Designing a minibinder for a Williamsia transcription antitermination regulator

The target is a transcription antitermination regulator from Williamsia, possibly a single domain of it.

Target sequence: MGADNDSDFYARIAHLMGTPQQRHFDHSDEALADVVHSAVRHIPGVDYAGITVVSRRGHDVTTPAATHDHPRTLDALQQQHRQGPCFDAALEHQTFFVDDLTVDSRWPLFRRDALARTPVQAISSYQLFTTRDRVGALNLYADRRGALDQPARDLGFIFASHAAIVWTGLHRSEQFNNHLAGREVIGQATGMIMQREGFDAILATAYLRLIADNRNITLVDAAHTVLDGQYGRNR

Starting binder sequence: MREEFRRELEEFSEEYEKEFREEYKEFRRLFDRFERRLRETYNEDSEEYRRIMRVLEELRGTLFKFFERFMEKFRRKVKEILR

The two are predicted to dock like this:
Amino acid sequence: MGADNDSDFYARIAHLMGTPQQRHFDHSDEALADVVHSAVRHIPGVDYAGITVVSRRGHDVTTPAATHDHPRTLDALQQQHRQGPCFDAALEHQTFFVDDLTVDSRWPLFRRDALARTPVQAISSYQLFTTRDRVGALNLYADRRGALDQPARDLGFIFASHAAIVWTGLHRSEQFNNHLAGREVIGQATGMIMQREGFDAILATAYLRLIADNRNITLVDAAHTVLDGQYGRNR
Amino acid sequence: MREEFRRELEEFSEEYEKEFREEYKEFRRLFDRFERRLRETYNEDSEEYRRIMRVLEELRGTLFKFFERFMEKFRRKVKEILR
Repeated sequence: MGADNDSDFYARIAHLMGTPQQRHFDHSDEALADVVHSAVRHIPGVDYAGITVVSRRGHDVTTPAATHDHPRTLDALQQQHRQGPCFDAALEHQTFFVDDLTVDSRWPLFRRDALARTPVQAISSYQLFTTRDRVGALNLYADRRGALDQPARDLGFIFASHAAIVWTGLHRSEQFNNHLAGREVIGQATGMIMQREGFDAILATAYLRLIADNRNITLVDAAHTVLDGQYGRNR
Repeated sequence: MREEFRRELEEFSEEYEKEFREEYKEFRRLFDRFERRLRETYNEDSEEYRRIMRVLEELRGTLFKFFERFMEKFRRKVKEILR
């Protein structure tokens, strides 16, 4: 009786909050897109803008927002060569200004290919955020050398600050949804333990915590273990 | 278990609202520092100053609306779950 009600309650929560697949950020997120398009509209001399996210371990580069294909091409080149102003700004906690890409020597492989494949000649990259797993940067691009002058740099910091706030809000919503999904899995595992062992909810919860502690894993992982073993054997 | 989950959700939502509100305050102070620096850096009669200040005020307003919309959506989701 109580276990069935709890499982139904958690299933309703999962439905209302969506599936884990639906909680992934995508590259068309309207809020981040609005920030990069607004940067192009308001900053004189900026022709394109994009947001770059780099993973700390694999150095995988993604482009969650961009005003044009050129930022995406430049991100792909920086991943390919593992070098570049956007790549380094994200990973090294710095801001990089490239006033003239045709003479800047810091990223020679990136520069060669960027100049061959895009019209971009100036780049400003601003660190946005760091997490344990990922780092992000706002990037401004211009087709004219020297176009990203001091007023453009000052506006770039303002837009980078705005982008960081938007990103934090999107991430906080994802963190909340992930917490709720974890509670659903725990409730399902607890309900299964109650049925299988005849435990009440308090004892079933304590048993699940004992499994987690003994295996030095999270409670959510322990719950998955219980559900996977039960489901796999019954099929 | 449902009552314990309800209490935990309410506690989580209150703490996340508090943390996001504090982050918003920090970003608002950053924009105030930008405004002060702009007044020290640019001639107030220049077109550069006027352009940057218009953008700063627009983004300040957009940030406020983003915060309000996010908090309203978040509260609405929590209320739906607890219904």

All structures and binding changes described here are a model's predictions, not measurements.

What happens when the binder's Phe74, in its second helix, is mutated to Trp?

Result: The modelled interaction stays about the same. Either ring lies against the target's Phe176, so the larger one finds no new partner. The starting design remains the parent, the best design so far, on which each step builds.

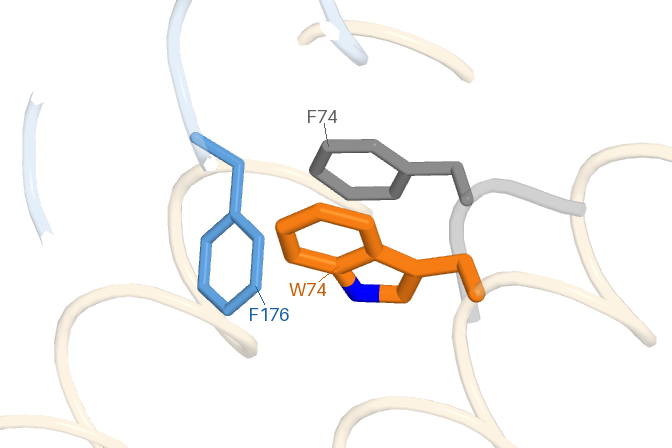
Phe74 to Trp beside the target's Phe176, with the old side chain gray, the new one orange and target residues blue. The close-ups each come from a single predicted structure, whose polar contacts are dashed; the text counts only contacts that most of the models share.

How does Phe12 to His, in the binder's first helix, fare?

Result: It is expected neither to help nor to hurt. His keeps the contact with the target's His179 and adds Phe176, which the binder's Ser13 now also meets. The site seems to tolerate a more polar ring, but the parent is unchanged.

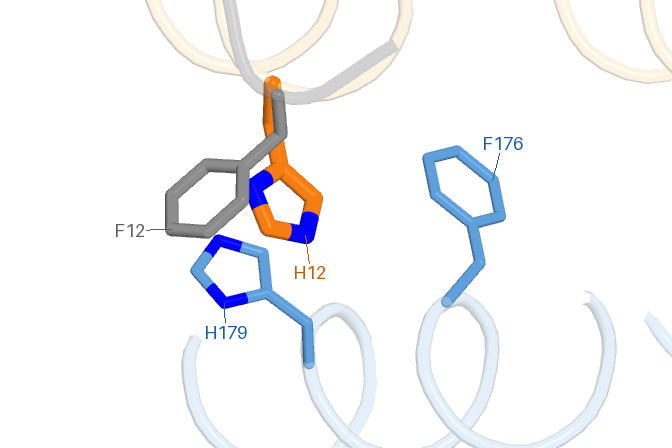
Phe12 to His, with the target's Phe176 and His179.

What if the first helix takes Phe5 to Trp and Phe12 to Tyr together?

Result: The pair is computed to be roughly neutral and is not kept. Phe5 sits against the target's Phe9, Tyr10, Ile13 and Leu180, whereas Trp only grazes Arg183 and Glu184. Tyr12, like His before it, touches the target's Phe176 and His179. The hydrophobic contacts of position 5 may be dispensable, though opposing effects could be cancelling.

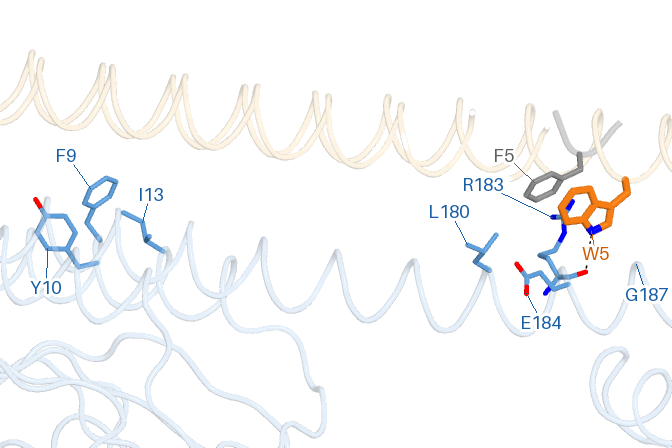
Phe5 to Trp, with target residues including Phe9, Tyr10, Ile13, Leu180, Arg183 and Glu184.

Does Phe34 to Tyr, farther along that helix, make a difference?

Result: By the model, binding is about as likely as before. Both rings cover the target's hydrophobic Phe157 and Ile158, and the added hydroxyl makes no new hydrogen bond to the target. The parent keeps Phe.

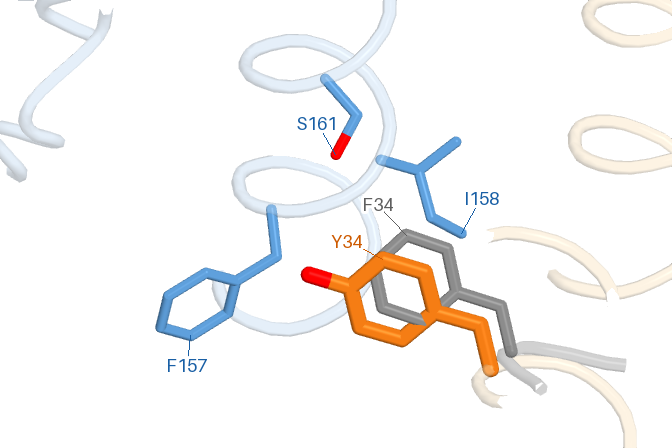
Phe34 to Tyr, with the target's Phe157, Ile158 and Ser161.

What comes of Glu19 to Asp, also in the first helix?

Result: Predicted binding hardly moves, and Glu stays. Glu rests against the target's Arg172 and forms a salt bridge with it, while Asp, one carbon shorter, scarcely reaches it. The loss may matter little because the binder's Glu23 also pairs with that arginine.

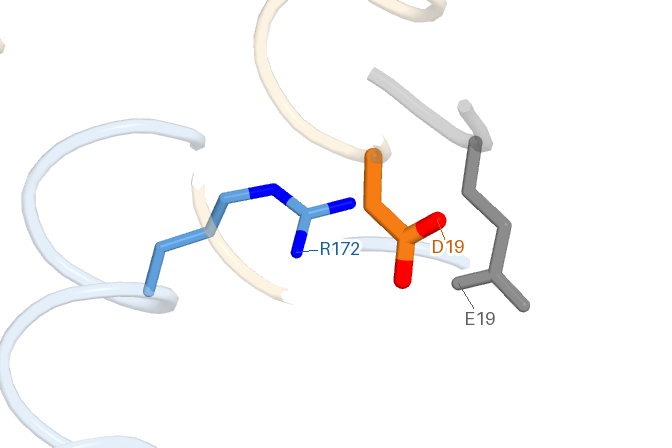
Glu19 to Asp, with the target's Arg172.

How does the design respond to Leu59 to Val in the second helix?

Result: The modelled interaction gets much stronger, and this variant becomes the parent. Leu touches the target's Ile158, Phe159 and His162; Val keeps Ile158 and His162. Around it, the binder's Leu30 gains contact with the target's Phe157, Phe34 with Asp154, and Val55 with Ile158. A plausible reading is that the shorter hydrophobic side chain lets both binder helices settle more snugly on this stretch of the target.

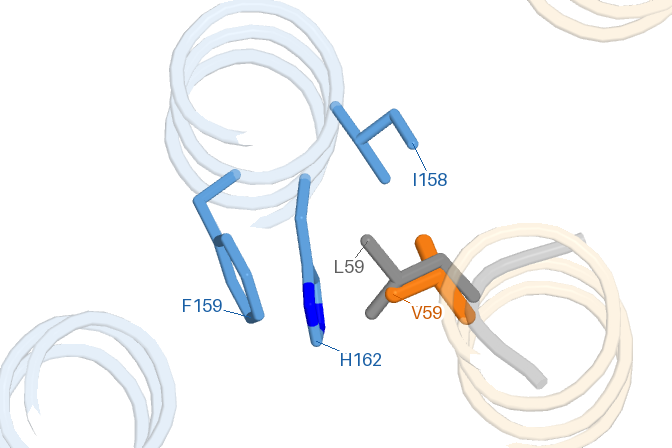
Leu59 to Val, with the target's Ile158, Phe159 and His162.

What does Glu23 to Asp do in the first helix?

Result: The mutation is computed to have little effect and is set aside. Asp preserves the salt bridge to the target's Arg172 and also touches Thr168. Unlike position 19, this site is within reach of the arginine with either acid.

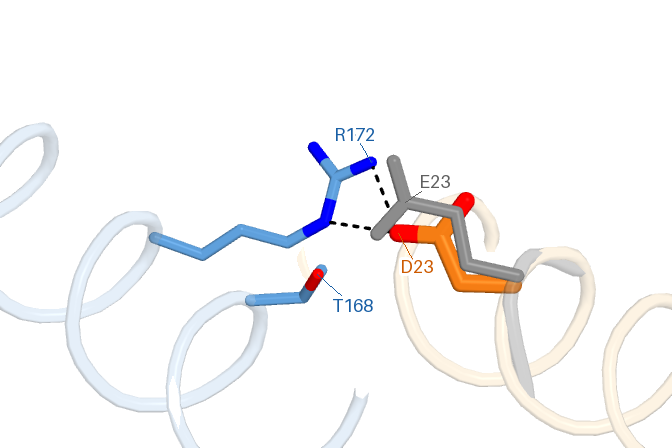
Glu23 to Asp, with the target's Thr168 and Arg172.

And Leu56 to Phe, in the second helix?

Result: This is expected to hurt badly, so Leu stays. Phe still meets the target's Ile158, but the binder shifts. Its Phe67 picks up the target's Ile165, while its Phe5 leaves the target's Phe9 and Ile13, and its Tyr16 loses a hydrogen bond to the backbone of the target's Ser173. The ring is probably too bulky for the original fit, with consequences far along the interface.

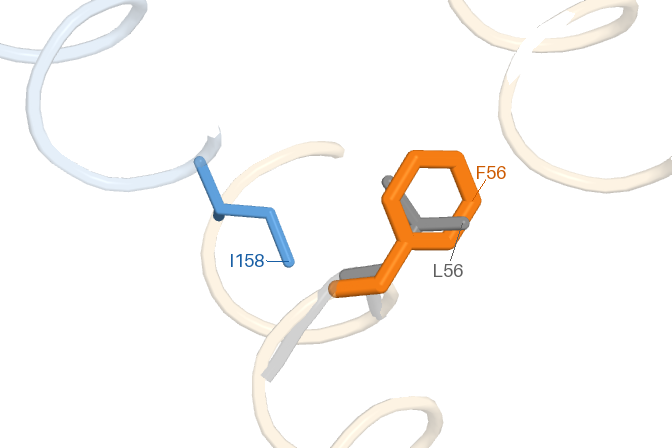
Leu56 to Phe beside the target's Ile158, with the old binder laid onto the new pose.

What follows from combining Met1 to Phe, at the binder's tip, with Phe66 to Tyr in the second helix?

Result: The modelled interaction is essentially unchanged, and neither mutation is carried forward. Position 1 trades the target's Asp6 for Thr190, Met194 and Ala201. Tyr66 stays on the target's Ile165 and Val166 and adds a hydrogen bond to the Val166 backbone. These new contacts bring no net predicted gain.

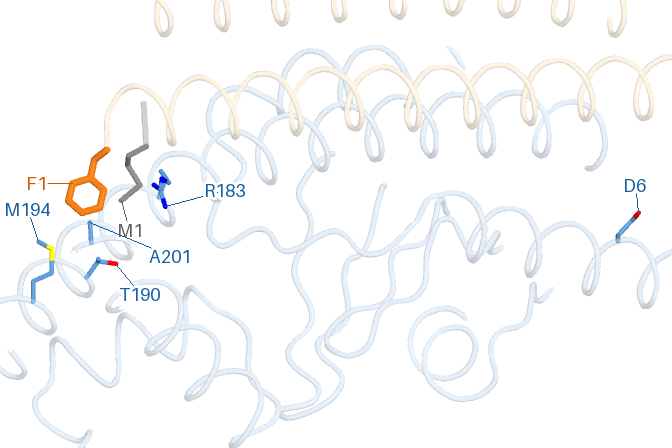
Met1 to Phe, with the target's Asp6, Arg183, Thr190, Met194 and Ala201.

What about Tyr42 to Ala, in the loop between the binder's helices, together with Arg69 to Phe in the second helix?

Result: The binder is far less likely to bind, by the model, and the pair is dropped. In the parent, Tyr42 lies against the target's Asp154 and hydrogen bonds to it, while Arg69 has no consistent target partner. The variant cannot be placed reliably, so its contacts are unknown. Ala lacks both ring and hydroxyl, which makes it a natural suspect, but replacing a charged residue with Phe at 69 could also contribute.

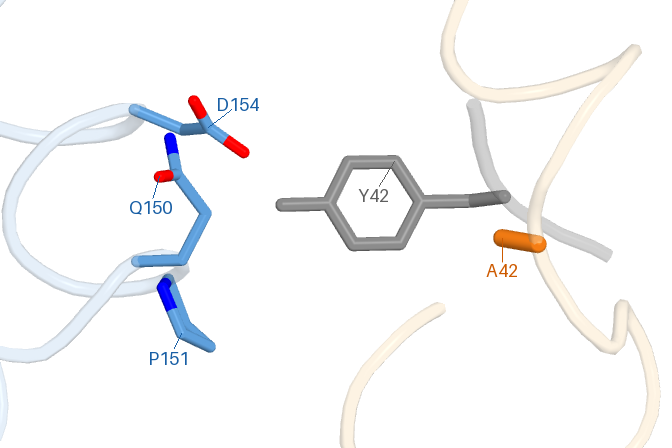
Tyr42 to Ala, with the target's Gln150, Pro151 and Asp154.

How do Leu30 to Pro in the first helix and Leu56 to Phe in the second fare together?

Result: The combination is computed to be strongly unfavorable, and the parent stands. The two leucines rest on the target's Phe157 and Ile158 respectively, but the variant has no trustworthy placement. Proline tends to break helices and may add to the damage. Its share is unclear, since Phe56 alone is already expected to hurt badly.

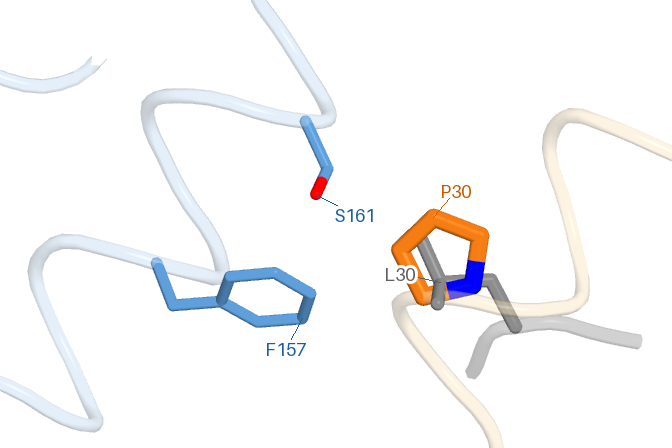
Leu30 to Pro, with the target's Phe157 and Ser161 and the variant laid onto the earlier design's pose.

What does Phe74 to Trp do now that the parent carries Val59?

Result: Once again it is expected to make little difference, and it is not kept. Trp simply takes over the contact with the target's Phe176, while the binder's Phe66 slips off the target's Ile165. Either aromatic side chain appears adequate here.

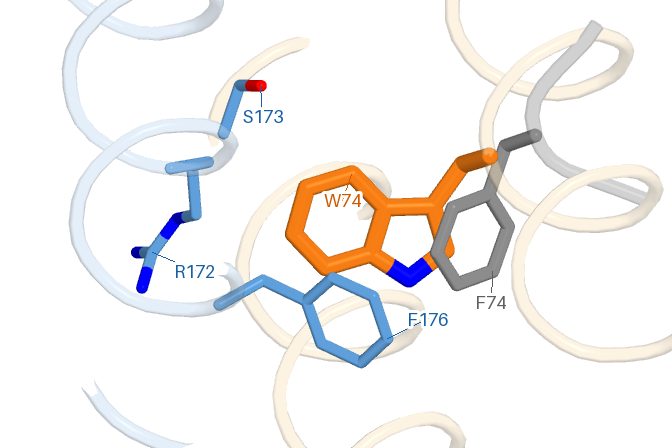
Phe74 to Trp, with the target's Arg172, Ser173 and Phe176.

What happens with Phe12 to Ile and Phe27 to Tyr, both in the first helix?

Result: The pair is computed to be favorable, and both mutations enter the parent. Ile12 retains the target's Phe176 and His179, while Tyr27 keeps Ile165 and lets go of Ala164. The binder's Glu8, Leu9 and Ser13 gain contacts with the target's Arg183, Leu180 and Phe176 respectively, although the binder's Tyr16 loses its backbone hydrogen bonds to the target's Arg172 and Ser173. Swapping a ring for compact Ile may let this end of the helix sit closer, but neither mutation is tested alone, so neither can take the credit.

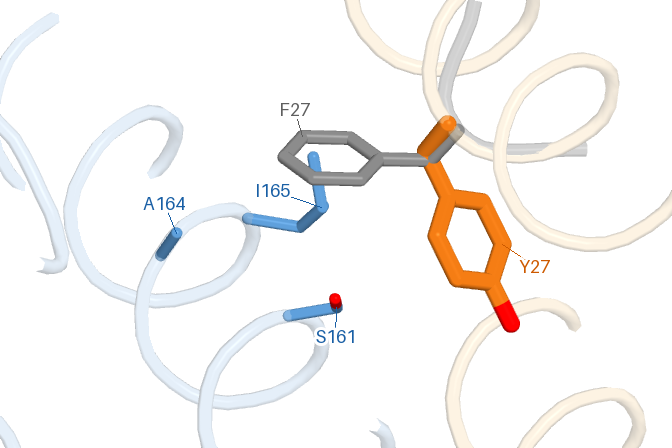
Phe27 to Tyr, with the target's Ser161, Ala164 and Ile165.

Does Glu23 to Thr change the picture?

Result: The modelled interaction holds about steady, and the parent keeps Glu. Thr still touches the target's Thr168 but, being uncharged, gives up the salt bridge to Arg172. The binder's Tyr27 gains the target's Ser161. With Glu, Asp and Thr faring alike, position 23 seems not to need a charge, at least while Glu19 is present.

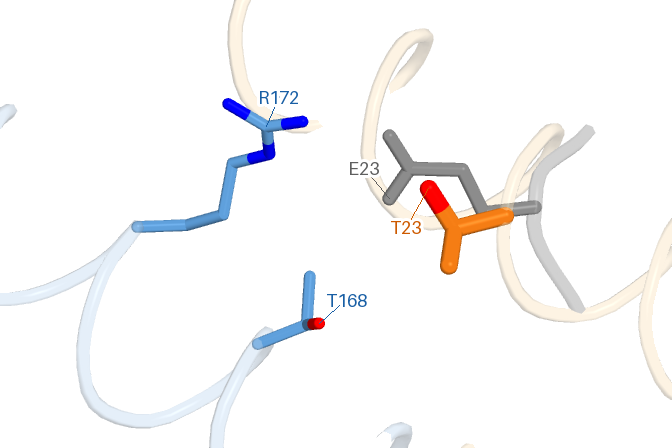
Glu23 to Thr, with the target's Thr168 and Arg172.

What is the effect of Phe70 to Val in the second helix?

Result: It is expected to help, and the variant becomes the parent. Phe lies on the target's Gly169 and Ser173, whereas Val only brushes Gly169. The binder's Phe66 now reaches that glycine, its Ile12 meets the target's Leu180, and its Tyr16 hydrogen bonds to the target's His179. Meanwhile the binder's Leu9 and Val78 leave the target's Phe176, and Leu9 also leaves Leu180. The gain probably comes from neighbors repacking once the large ring is gone.

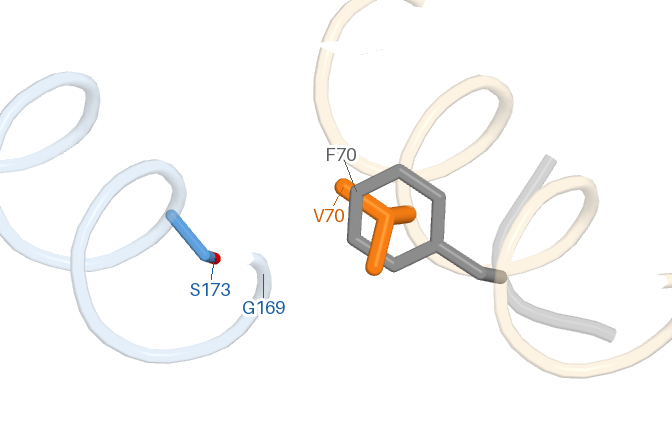
Phe70 to Val, with the target's Gly169 and Ser173.

This last parent is the best design overall. It carries Phe12 to Ile, Phe27 to Tyr, Leu59 to Val and Phe70 to Val, and its confidently modelled interaction is much stronger than that of the start.

Final binder sequence: MREEFRRELEEISEEYEKEFREEYKEYRRLFDRFERRLRETYNEDSEEYRRIMRVLEEVRGTLFKFFERVMEKFRRKVKEILR

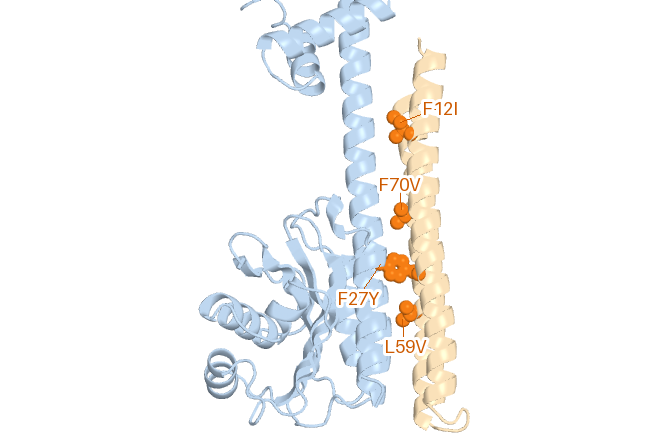
The final complex, with the target pale blue, the binder pale orange and the side chains that differ from the start as orange spheres.

For this target, the predictions favor two binder helices laying mostly hydrophobic side chains along the helical surface from Pro151 to Glu184. The target's Phe157, Ile158, Phe159 and His162 are covered by the binder's Leu30, Phe34, Val55, Leu56 and Val59. The target's Ile165, Val166 and Gly169 meet the binder's Phe20, Tyr27, Leu63 and Phe66 between them, and the target's Phe176 and His179 meet the binder's Ile12 and Tyr16, with Phe74 also on Phe176.

The clearest predicted preference is for modest size in the second helix: Val over Leu at 59, Val over Phe at 70, and Leu over Phe at 56. Ile12 and Tyr27 are favored as a pair, while either aromatic residue tried serves at 34 and 74. Acids at 19 and 23 complement the target's Arg172, though each salt bridge alone appears expendable. The predictions argue against a ring at 56 and, less certainly because they come in pairs of mutations, against proline at 30, Phe at 69 and removing the Tyr42 that hydrogen bonds to the target's Asp154.